A minibinder for Taci_1419, one swap at a time

The most distinctive residue at this site is an arginine, standing where a long greasy surface gives way to charge. The target is UPF0122 protein Taci_1419 from Synergistales, possibly just one domain of it. The binder is a 68-residue minibinder whose two helices lie across the target's own helices.

Target sequence: MEDLLDERLRLCELYDLYGGLLTEKQRRAFELVVLEDCSLSEAAVELGVSRQGAHDLVQRSREHLVEAERALGVLEDRERLRGELKRLLDRYGSRLPGDFVEELSKLIGGEEGRDV

Starting design: MRRRRRRRRRIKIAKRLIKAAQFRRRIAKKNFTDGDPDNEEAIFNYIFAIVDSLPVLDEVRDLLKSAR

The predicted pose of the binder on its target:
Amino acid sequence: MEDLLDERLRLCELYDLYGGLLTEKQRRAFELVVLEDCSLSEAAVELGVSRQGAHDLVQRSREHLVEAERALGVLEDRERLRGELKRLLDRYGSRLPGDFVEELSKLIGGEEGRDV
Amino acid sequence: MRRRRRRRRRIKIAKRLIKAAQFRRRIAKKNFTDGDPDNEEAIFNYIFAIVDSLPVLDEVRDLLKSAR
Repeated sequence: MEDLLDERLRLCELYDLYGGLLTEKQRRAFELVVLEDCSLSEAAVELGVSRQGAHDLVQRSREHLVEAERALGVLEDRERLRGELKRLLDRYGSRLPGDFVEELSKLIGGEEGRDV
Repeated sequence: MRRRRRRRRRIKIAKRLIKAAQFRRRIAKKNFTDGDPDNEEAIFNYIFAIVDSLPVLDEVRDLLKSAR
């Protein structure tokens, strides 16, 4: 259950990084089915292809995204860098300037918003 | 053909940017791990190498988007 959700979230992150390597039809198919959660039948109508054609476009898009990450490792590297930075801050943060630690924390977890 | 050659070139450039950033981090990490654990300069340099790598990964993303 969690593995399927994690896989979908990872595919979305890969798409953000590598979507430019896909053909236009592959991007459209991925967006419709994976991001927007359209059925294959709905995506097929929008894409102007058969249901099997829509399925094949989505599968090919997934394969290309996974292959790009295997070749470049950008997502894995980014995740590892943030994890390593967090470990260093946890261990050494009290020995570093406070404003420097504050900036690093933004890189690890994103900005902490304030209510207005 | 031209799009395919352009895509291959962008991937090659992306690999070089990633490798250069990885190399700098590995040097800084080695200096940190091999040195005195209380050496604050080595700690700061390693953190800085990590921080500098994050914008390189964003440049790679943008470069790959131009490969369309």

That arginine is the target's Arg95. In the starting design, the binder's Asp38 and Glu40 both reached it with opposite charge. Nearby, binder residues Phe32, Ile43, Phe44 and Ile47 covered the target's Tyr92, Phe100 and Leu104. In the middle, Tyr46 met Glu84 and Leu88, while Asp58 paired with Arg78. At the far end, Leu64 rested on Tyr18.

Structures and outcomes alike are computed, not measured, so whether any of these designs binds is unknown. Each step was compared with the incumbent, the best design so far.

The first step made three swaps in the binder: Arg7 to Lys, Arg25 to Lys and Ala67 to Pro. Arg7, on helix 1, lay against the target's Leu21. Arg25, farther along that helix, formed a salt bridge with Asp77 and covered Leu81. Ala67, in the tail, only grazed Gly20 and Leu21. The trio was likely a setback, so the incumbent stayed. Lys7 kept Leu21 and added a side-chain hydrogen bond to its backbone, but Lys25 held only Leu81, and Pro67 found no steady partner. The lost charge pairing with Asp77 may have contributed, though the swaps came together.

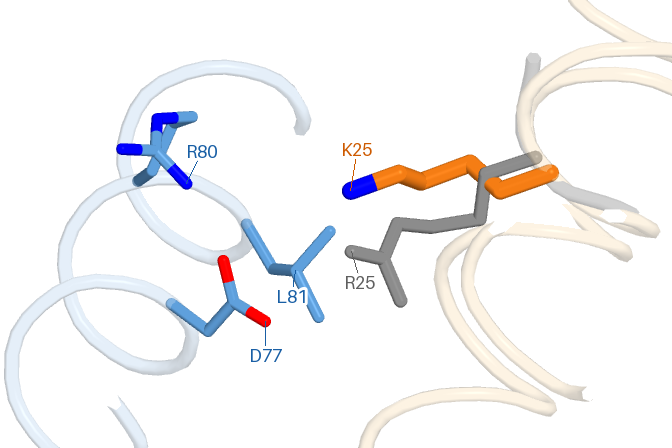
Close-up of Arg25 to Lys, with the old side chain in gray, the new one in orange, and target residues Asp77, Arg80 and Leu81 in blue. Only one of the repeated predictions is pictured each time, with dashes for its possible hydrogen bonds; the discussion ignores those that don't recur across predictions.

The second step combined Lys29 to Glu, Ser53 to Asn and Leu64 to Asp. Lys29 was at the edge of contact with the target's Glu84, and Ser53 with Leu81. Leu64, near the end of helix 2, rested on Tyr18. Predicted summary for the three swaps: a setback, with nothing carried forward. Asn53 now covered Leu81, but Glu29 sat near Glu84 with the same charge, and Asp64 had traded Tyr18 for Gly20. A charged side chain probably suits this greasy pocket less well than leucine, although the step cannot isolate that effect.

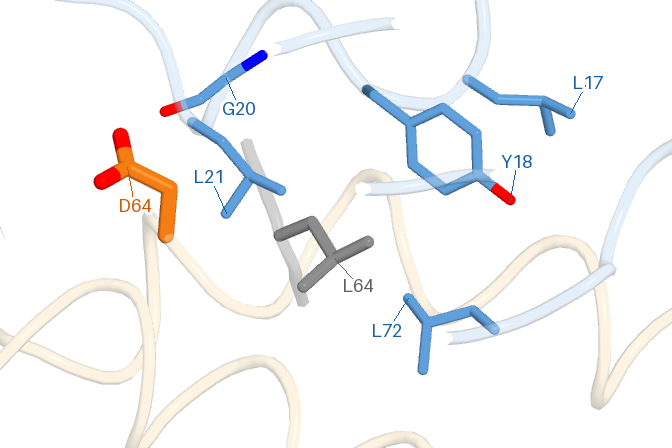
Close-up of Leu64 to Asp, with target residues Leu17, Tyr18, Gly20, Leu21 and Leu72.

Next came Lys15 to Phe, Lys29 to Leu and Arg68 to Thr. Lys15 lay along the target's Leu72, Lys29 scarcely met Glu84, and Arg68, the binder's last residue, touched Gly20 and Arg27 despite sharing Arg27's positive charge. Relative to the incumbent, these swaps likely made the binder neither tighter nor looser, and they were dropped. Phe15 still covered Leu72, while Leu29 and Thr68 had no lasting contact. The salt bridge from Glu40 to Arg95 also disappeared. The contacts do not show whether small gains and losses cancelled out.

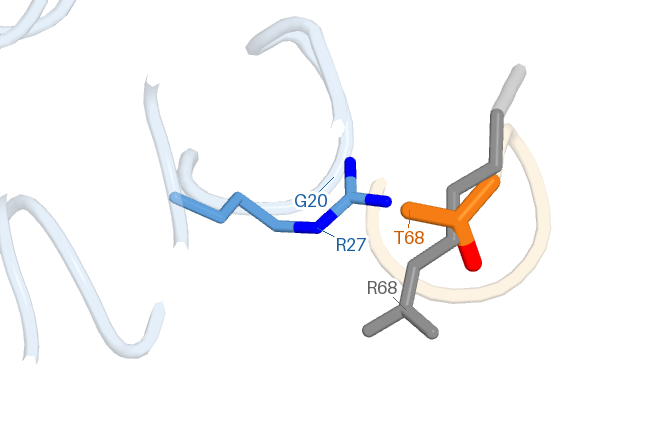
Close-up of Arg68 to Thr, with target residues Gly20 and Arg27.

The fourth step was a single swap, Arg61 to Glu. On helix 2, Arg61 leaned on the target's Leu17 and sat close to Arg78, another positive charge. The swap was likely an improvement, and Glu61 was carried forward in the new incumbent. It kept Leu17 and formed a salt bridge with Arg78. Next to it, Leu57 gained a backbone hydrogen bond to Arg78, and Leu64 reached Leu72. Replacing repulsion with attraction is the likely reason, and here no other swap clouds the picture.

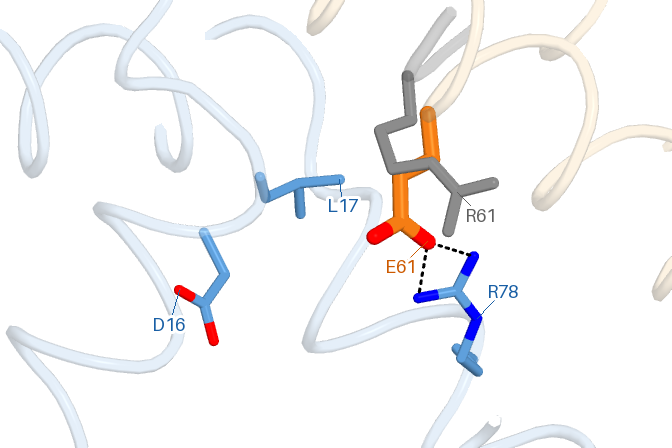
Close-up of Arg61 to Glu, with target residues Asp16, Leu17 and Arg78.

On that background, the fifth step tried Ile43 to Phe, Tyr46 to Ala and Lys65 to Phe. Ile43 covered the target's Tyr92. Tyr46 hydrogen-bonded to Glu84 and lay over Glu84 and Leu88. Lys65 made only slight contact with Asp16 and Leu17. Predicted summary for this set: a large setback, and the incumbent stayed. Phe43 spread over Leu88, Tyr92 and Leu96, and Phe65 met Gly19, but Ala46 touched nothing steadily. Alanine is too small to replace what tyrosine offered, which may account for part of the loss.

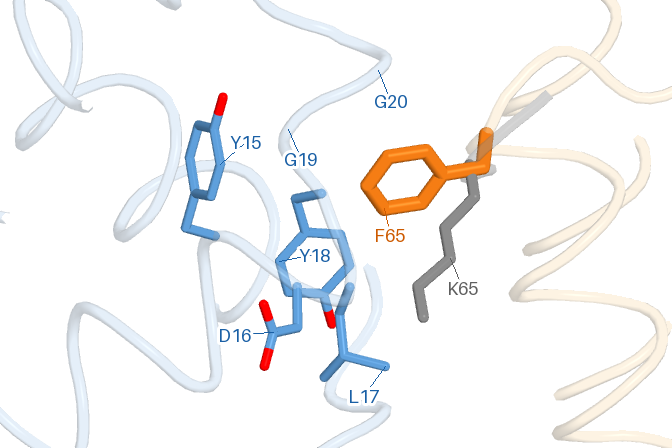
Close-up of Lys65 to Phe, with target residues Tyr15, Asp16, Leu17, Tyr18, Gly19 and Gly20.

The sixth step brought Phe32 to Leu, Phe48 to Leu and Arg68 to Glu. Phe32, near the end of helix 1, covered the target's Leu88 and Tyr92. Phe48 rested on Phe100, and Arg68 was beside Gly20 and Arg27. Compared with the incumbent, the result was likely neither a tighter nor a looser binder, so the swaps were not kept. Leu48 held Phe100, Leu32 lost its steady contacts, and Glu68 came only marginally near Arg27. Opposite charge alone evidently did not secure a firm pairing there.

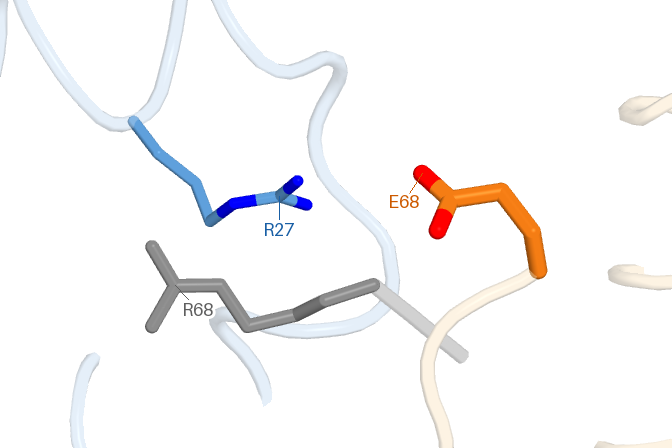
Close-up of Arg68 to Glu, with the old binder laid onto the new pose and target residue Arg27 drawn.

The seventh step changed Glu40 to Arg, Leu54 to Gln and Arg68 to Phe. Glu40 formed a salt bridge with the target's Arg95, Leu54 sat against Leu81 and Leu107, and Arg68 still touched Gly20 and Arg27. Together the swaps were likely a wash, and the incumbent stood. Arg40 and Phe68 had no steady contacts, and Gln54 kept just a trace of Leu81. With so much contact lost, the even prediction is not explained by the contacts.

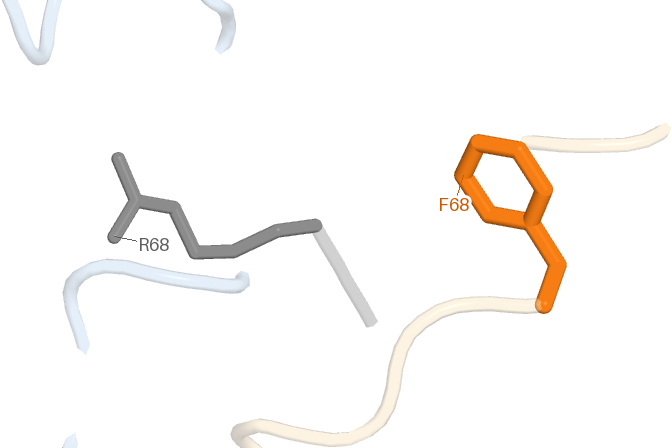
Close-up of Arg68 to Phe, with the old binder laid onto the new pose and no target residue close enough to draw.

The eighth step joined Ile18 to Met, Asp38 to Tyr and Arg68 to Asn. Ile18 covered the target's Leu72, Asp38 made a backbone hydrogen bond to Arg95, and Arg68 kept its place by Gly20 and Arg27. Predicted summary for the combination: a neutral change, with nothing carried forward. Met18 shifted to Val74 and Asp77, Tyr38 scarcely met Arg95, and Asn68 only skimmed its old neighbors. Methionine's longer side chain may have helped it find new partners, but the step does not show what that was worth.

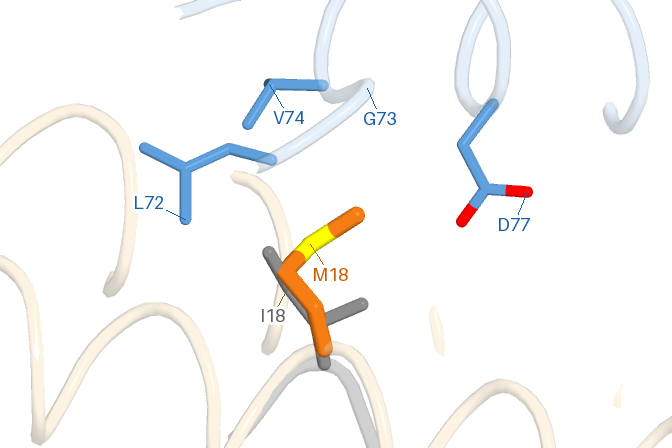
Close-up of Ile18 to Met, with target residues Leu72, Gly73, Val74 and Asp77.

In the ninth step, the swaps were Phe32 to Tyr, Pro37 to Arg and Leu64 to Ala. Phe32 lay over the target's Leu88 and Tyr92, Pro37 was just within reach of Arg95, and Leu64 covered Tyr18, Leu21 and Leu72. The set likely made the binder neither tighter nor looser than the incumbent, which stayed. Tyr32 kept both partners and added a hydrogen bond to Tyr92. Arg37 came near Arg91, like charge to like, and the smaller Ala64 had only faint contacts. Val60 picked up Leu72 and Val74, which may have offset some of the loss.

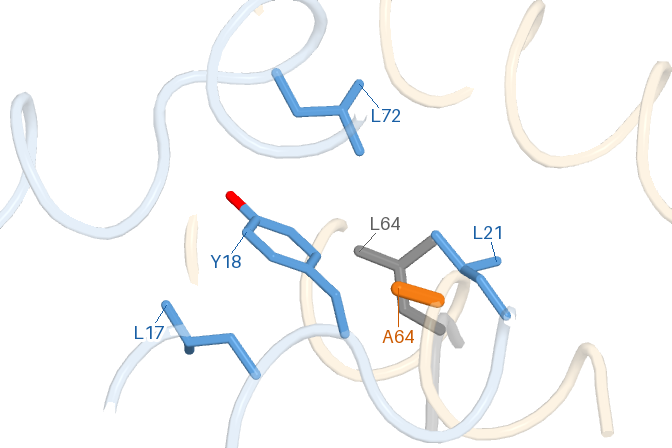
Close-up of Leu64 to Ala, with target residues Leu17, Tyr18, Leu21 and Leu72.

The tenth step paired two of those positions with the tail: Phe32 to Val, Leu64 to Ser and Arg68 to Lys. The old side chains covered Leu88 and Tyr92, then Tyr18, Leu21 and Leu72, then Gly20 and Arg27 on the target. This was likely a setback, and the incumbent stayed. Val32 only brushed Tyr92, Ser64 kept Leu21 alone, and Lys68 had no steady contact. Smaller side chains at 32 and 64 probably left greasy surface less well covered, though their shares cannot be separated.

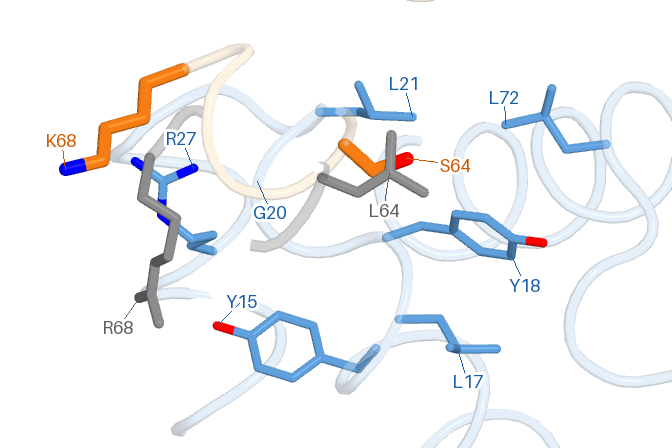
Close-up of Leu64 to Ser and Arg68 to Lys, with target residues Tyr15, Leu17, Tyr18, Gly20, Leu21, Arg27 and Leu72.

The eleventh step made Ile43 to Leu, Phe44 to Leu and Ser53 to Thr. Ile43 met the target's Tyr92, Phe44 covered Leu96 and Phe100, and Ser53 was barely in range of Leu81. Predicted summary for the three: a neutral change, and none was retained. Leu43 held Tyr92, Leu44 kept Phe100 but gave up Leu96, and Thr53 now rested on Leu81. Greasy side chains replaced greasy ones at 43 and 44, which may be why little changed.

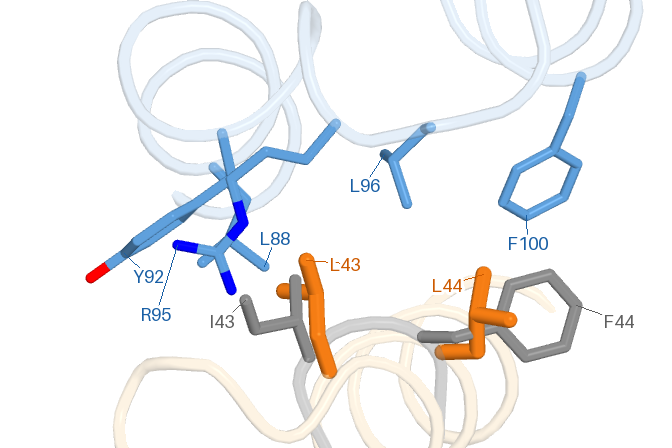
Close-up of Phe44 to Leu and Ile43 to Leu, with target residues Leu88, Tyr92, Arg95, Leu96 and Phe100.

The twelfth step altered Asp38 to Asn, Glu40 to Val and Tyr46 to Arg. Asp38 offered a backbone hydrogen bond to the target's Arg95, Glu40 a salt bridge to the same residue, and Tyr46 its hydrogen bond to Glu84 plus cover for Leu88. Relative to the incumbent, the swaps likely made a much looser binder, and they were dropped. The predicted placement was too uncertain for any new contacts to be read. Removing two negative charges near Arg95 may have hurt, but the cause remains open.

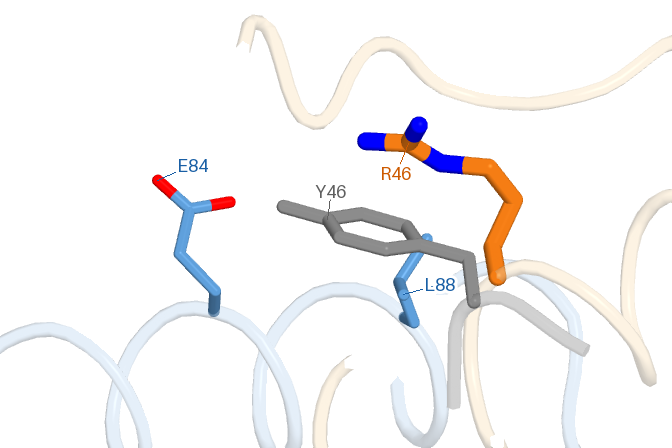
Close-up of Tyr46 to Arg, with target residues Glu84 and Leu88.

The thirteenth step tested the tail by itself, Arg68 to Ala. Arg68 touched the target's Gly20 and Arg27, with its positive charge near Arg27's. The swap was likely a wash, and the incumbent kept its arginine. Ala68 had no steady contact. Arg68's contact with a like-charged neighbor was probably worth little overall.

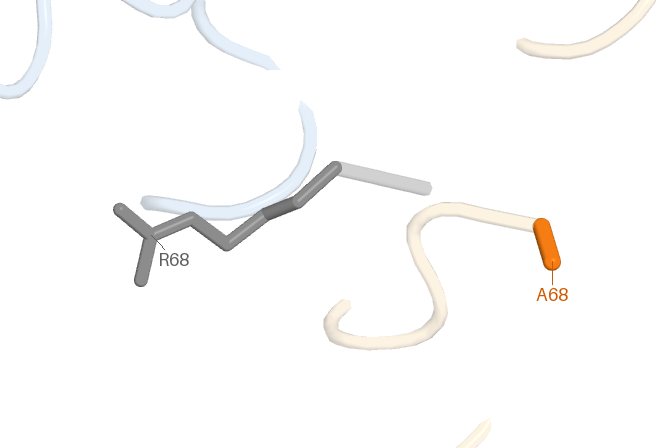
Close-up of Arg68 to Ala, with the old binder laid onto the new pose and no target residue close enough to draw.

The fourteenth step took Glu40 to Lys, Tyr46 to His and Asp58 to Glu. Glu40 paired with the target's Arg95, Tyr46 with Glu84 and Leu88, and Asp58 with Arg78 through a salt bridge. Predicted summary for these swaps: a setback, with the incumbent unchanged. Lys40 hardly met Arg95, although Asp38 took up a salt bridge there. His46 kept Leu88 but not Glu84, and Glu58 lost Arg78. Since Glu58 has the same charge as aspartate, its extra length may be what did not suit this spot.

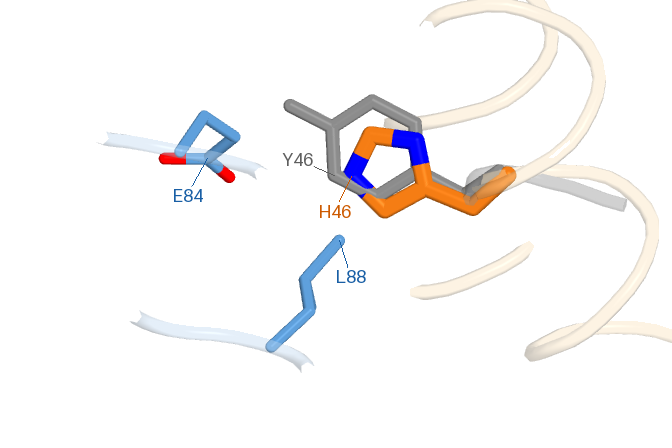
Close-up of Tyr46 to His, with target residues Glu84 and Leu88.

The fifteenth step combined Ile43 to Leu, Pro55 to Arg and Leu64 to Phe. Ile43 lay on the target's Tyr92, Pro55 had no steady contact, and Leu64 covered Tyr18, Leu21 and Leu72. Relative to the incumbent, the three likely made a tighter binder, and all were carried forward. Leu43 and Phe64 kept their predecessors' partners, while Arg55 still touched nothing steadily. Ile47 gained Leu96, but Arg25 lost its salt bridge with Asp77. Phe64's larger aromatic surface may have helped, though no step isolates it.

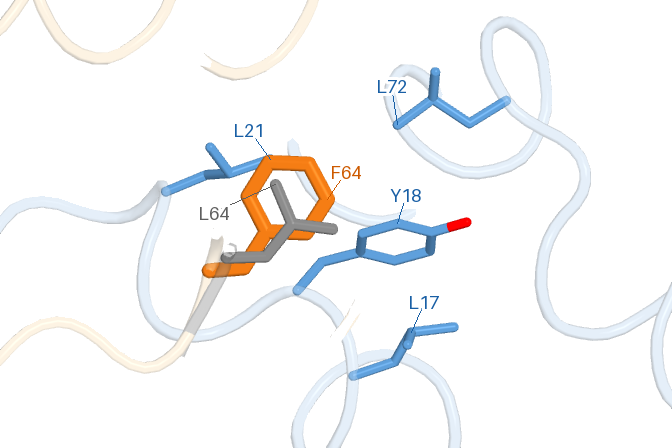
Close-up of Leu64 to Phe, with target residues Leu17, Tyr18, Leu21 and Leu72.

From this new incumbent, the sixteenth step made Ala14 to Phe, Glu40 to Pro and Ile47 to Tyr. Ala14 rested on the target's Leu72, Glu40 now had only a loose brush with Arg95, and Ile47 covered Leu96, Phe100 and Leu104. The trio was likely a setback and was not kept. Phe14 made weaker contact with Leu72 than alanine had, Pro40 had none, and Tyr47 exchanged Leu96 for Leu85. Phenylalanine may simply be too large for position 14.

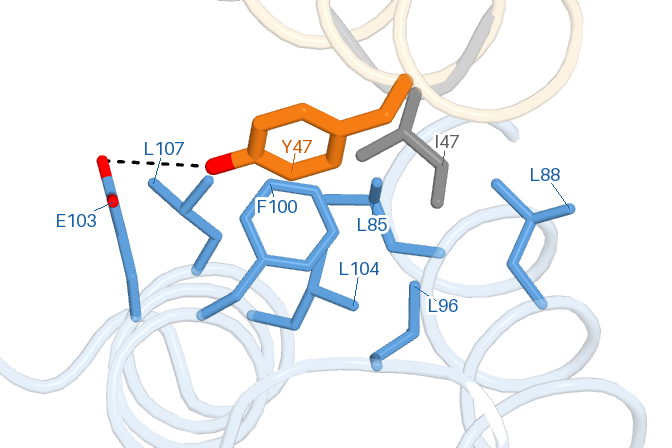
Close-up of Ile47 to Tyr, with target residues Leu85, Leu88, Leu96, Phe100, Glu103, Leu104 and Leu107.

The seventeenth step returned to Arg68 to Ala, now on the newer background, where Arg68 touched only the target's Arg27, again like charge beside like. Predicted summary for the swap: a neutral change, so Arg68 remained. Ala68 had no steady contact, as before. The same result on two backgrounds suggests that this tail contact contributes little.

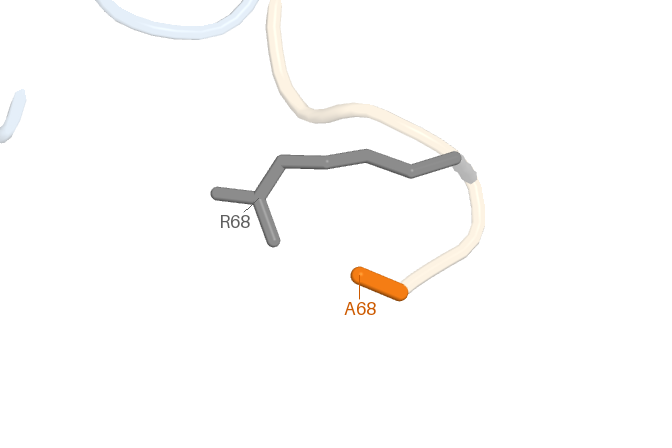
Close-up of Arg68 to Ala on the newer background, with the old binder laid onto the new pose and no target residue close enough to draw.

The eighteenth step was Ile11 to Phe, on helix 1, where Ile11 had only a light touch on the target's Leu72. Relative to the incumbent, it likely made the binder neither tighter nor looser, and Ile11 stayed. Phe11 reached Leu21, Ala68, Ala71 and Leu72. Those added contacts do not explain the flat prediction.

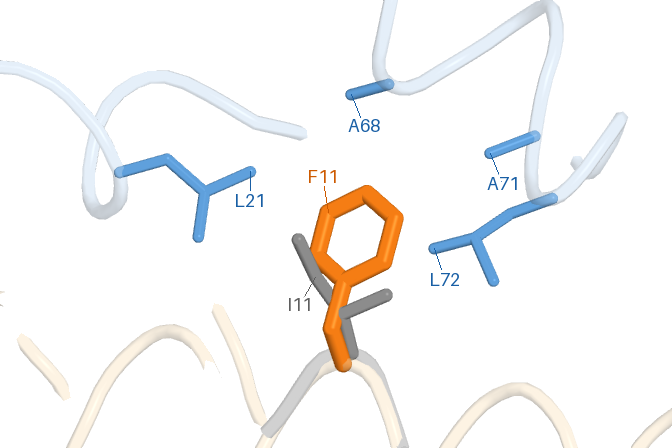
Close-up of Ile11 to Phe, with target residues Leu21, Ala68, Ala71 and Leu72.

The overall best was therefore the design from the fifteenth step, which carries Leu43, Arg55, Glu61 and Phe64. It is predicted to bind far better than the starting design.

Final design: MRRRRRRRRRIKIAKRLIKAAQFRRRIAKKNFTDGDPDNEEALFNYIFAIVDSLRVLDEVEDLFKSAR

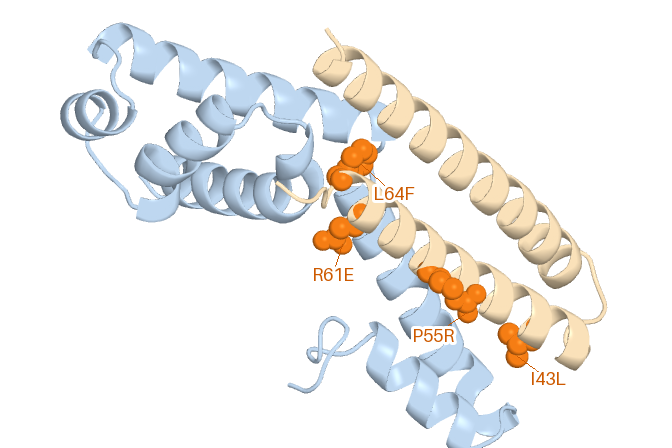
The whole final complex, with the target in pale blue, the binder in pale orange, and the side chains that differ from the start as orange spheres.

What this target wants, as far as the predictions show, is a greasy helical face with negative charge at a few chosen points. The clearest lesson is at position 61, where glutamate beside the target's Arg78 was favored over arginine in a swap made alone. Asp58 meets the same arginine, and the one step that lengthened it to glutamate fared worse, in mixed company.

Position 64 faces Tyr18, Leu21 and Leu72. Phenylalanine appeared there in a favored set, aspartate and serine in disfavored ones, and alanine in a neutral one, so a large greasy side chain is a sensible but unproven choice. At 43, leucine looks acceptable against Tyr92. Tyr46 is worth keeping for Glu84 and Leu88, since every set that replaced it fared worse, two of them by a wide margin. Ile47 and Phe44 cover the greasy patch around Leu96 and Phe100. Leucine at 44 was tolerated within a neutral set, while tyrosine at 47 came in a disfavored one.

Near Arg95, Asp38 is a reasonable acid to retain, but the evidence on Glu40 is mixed. The tail matters least, as removing the Arg68 side chain was neutral twice. The main things to avoid are positive charge facing Arg78, polar or charged groups in the pocket at 64, and the assumption that more contact always means a better prediction.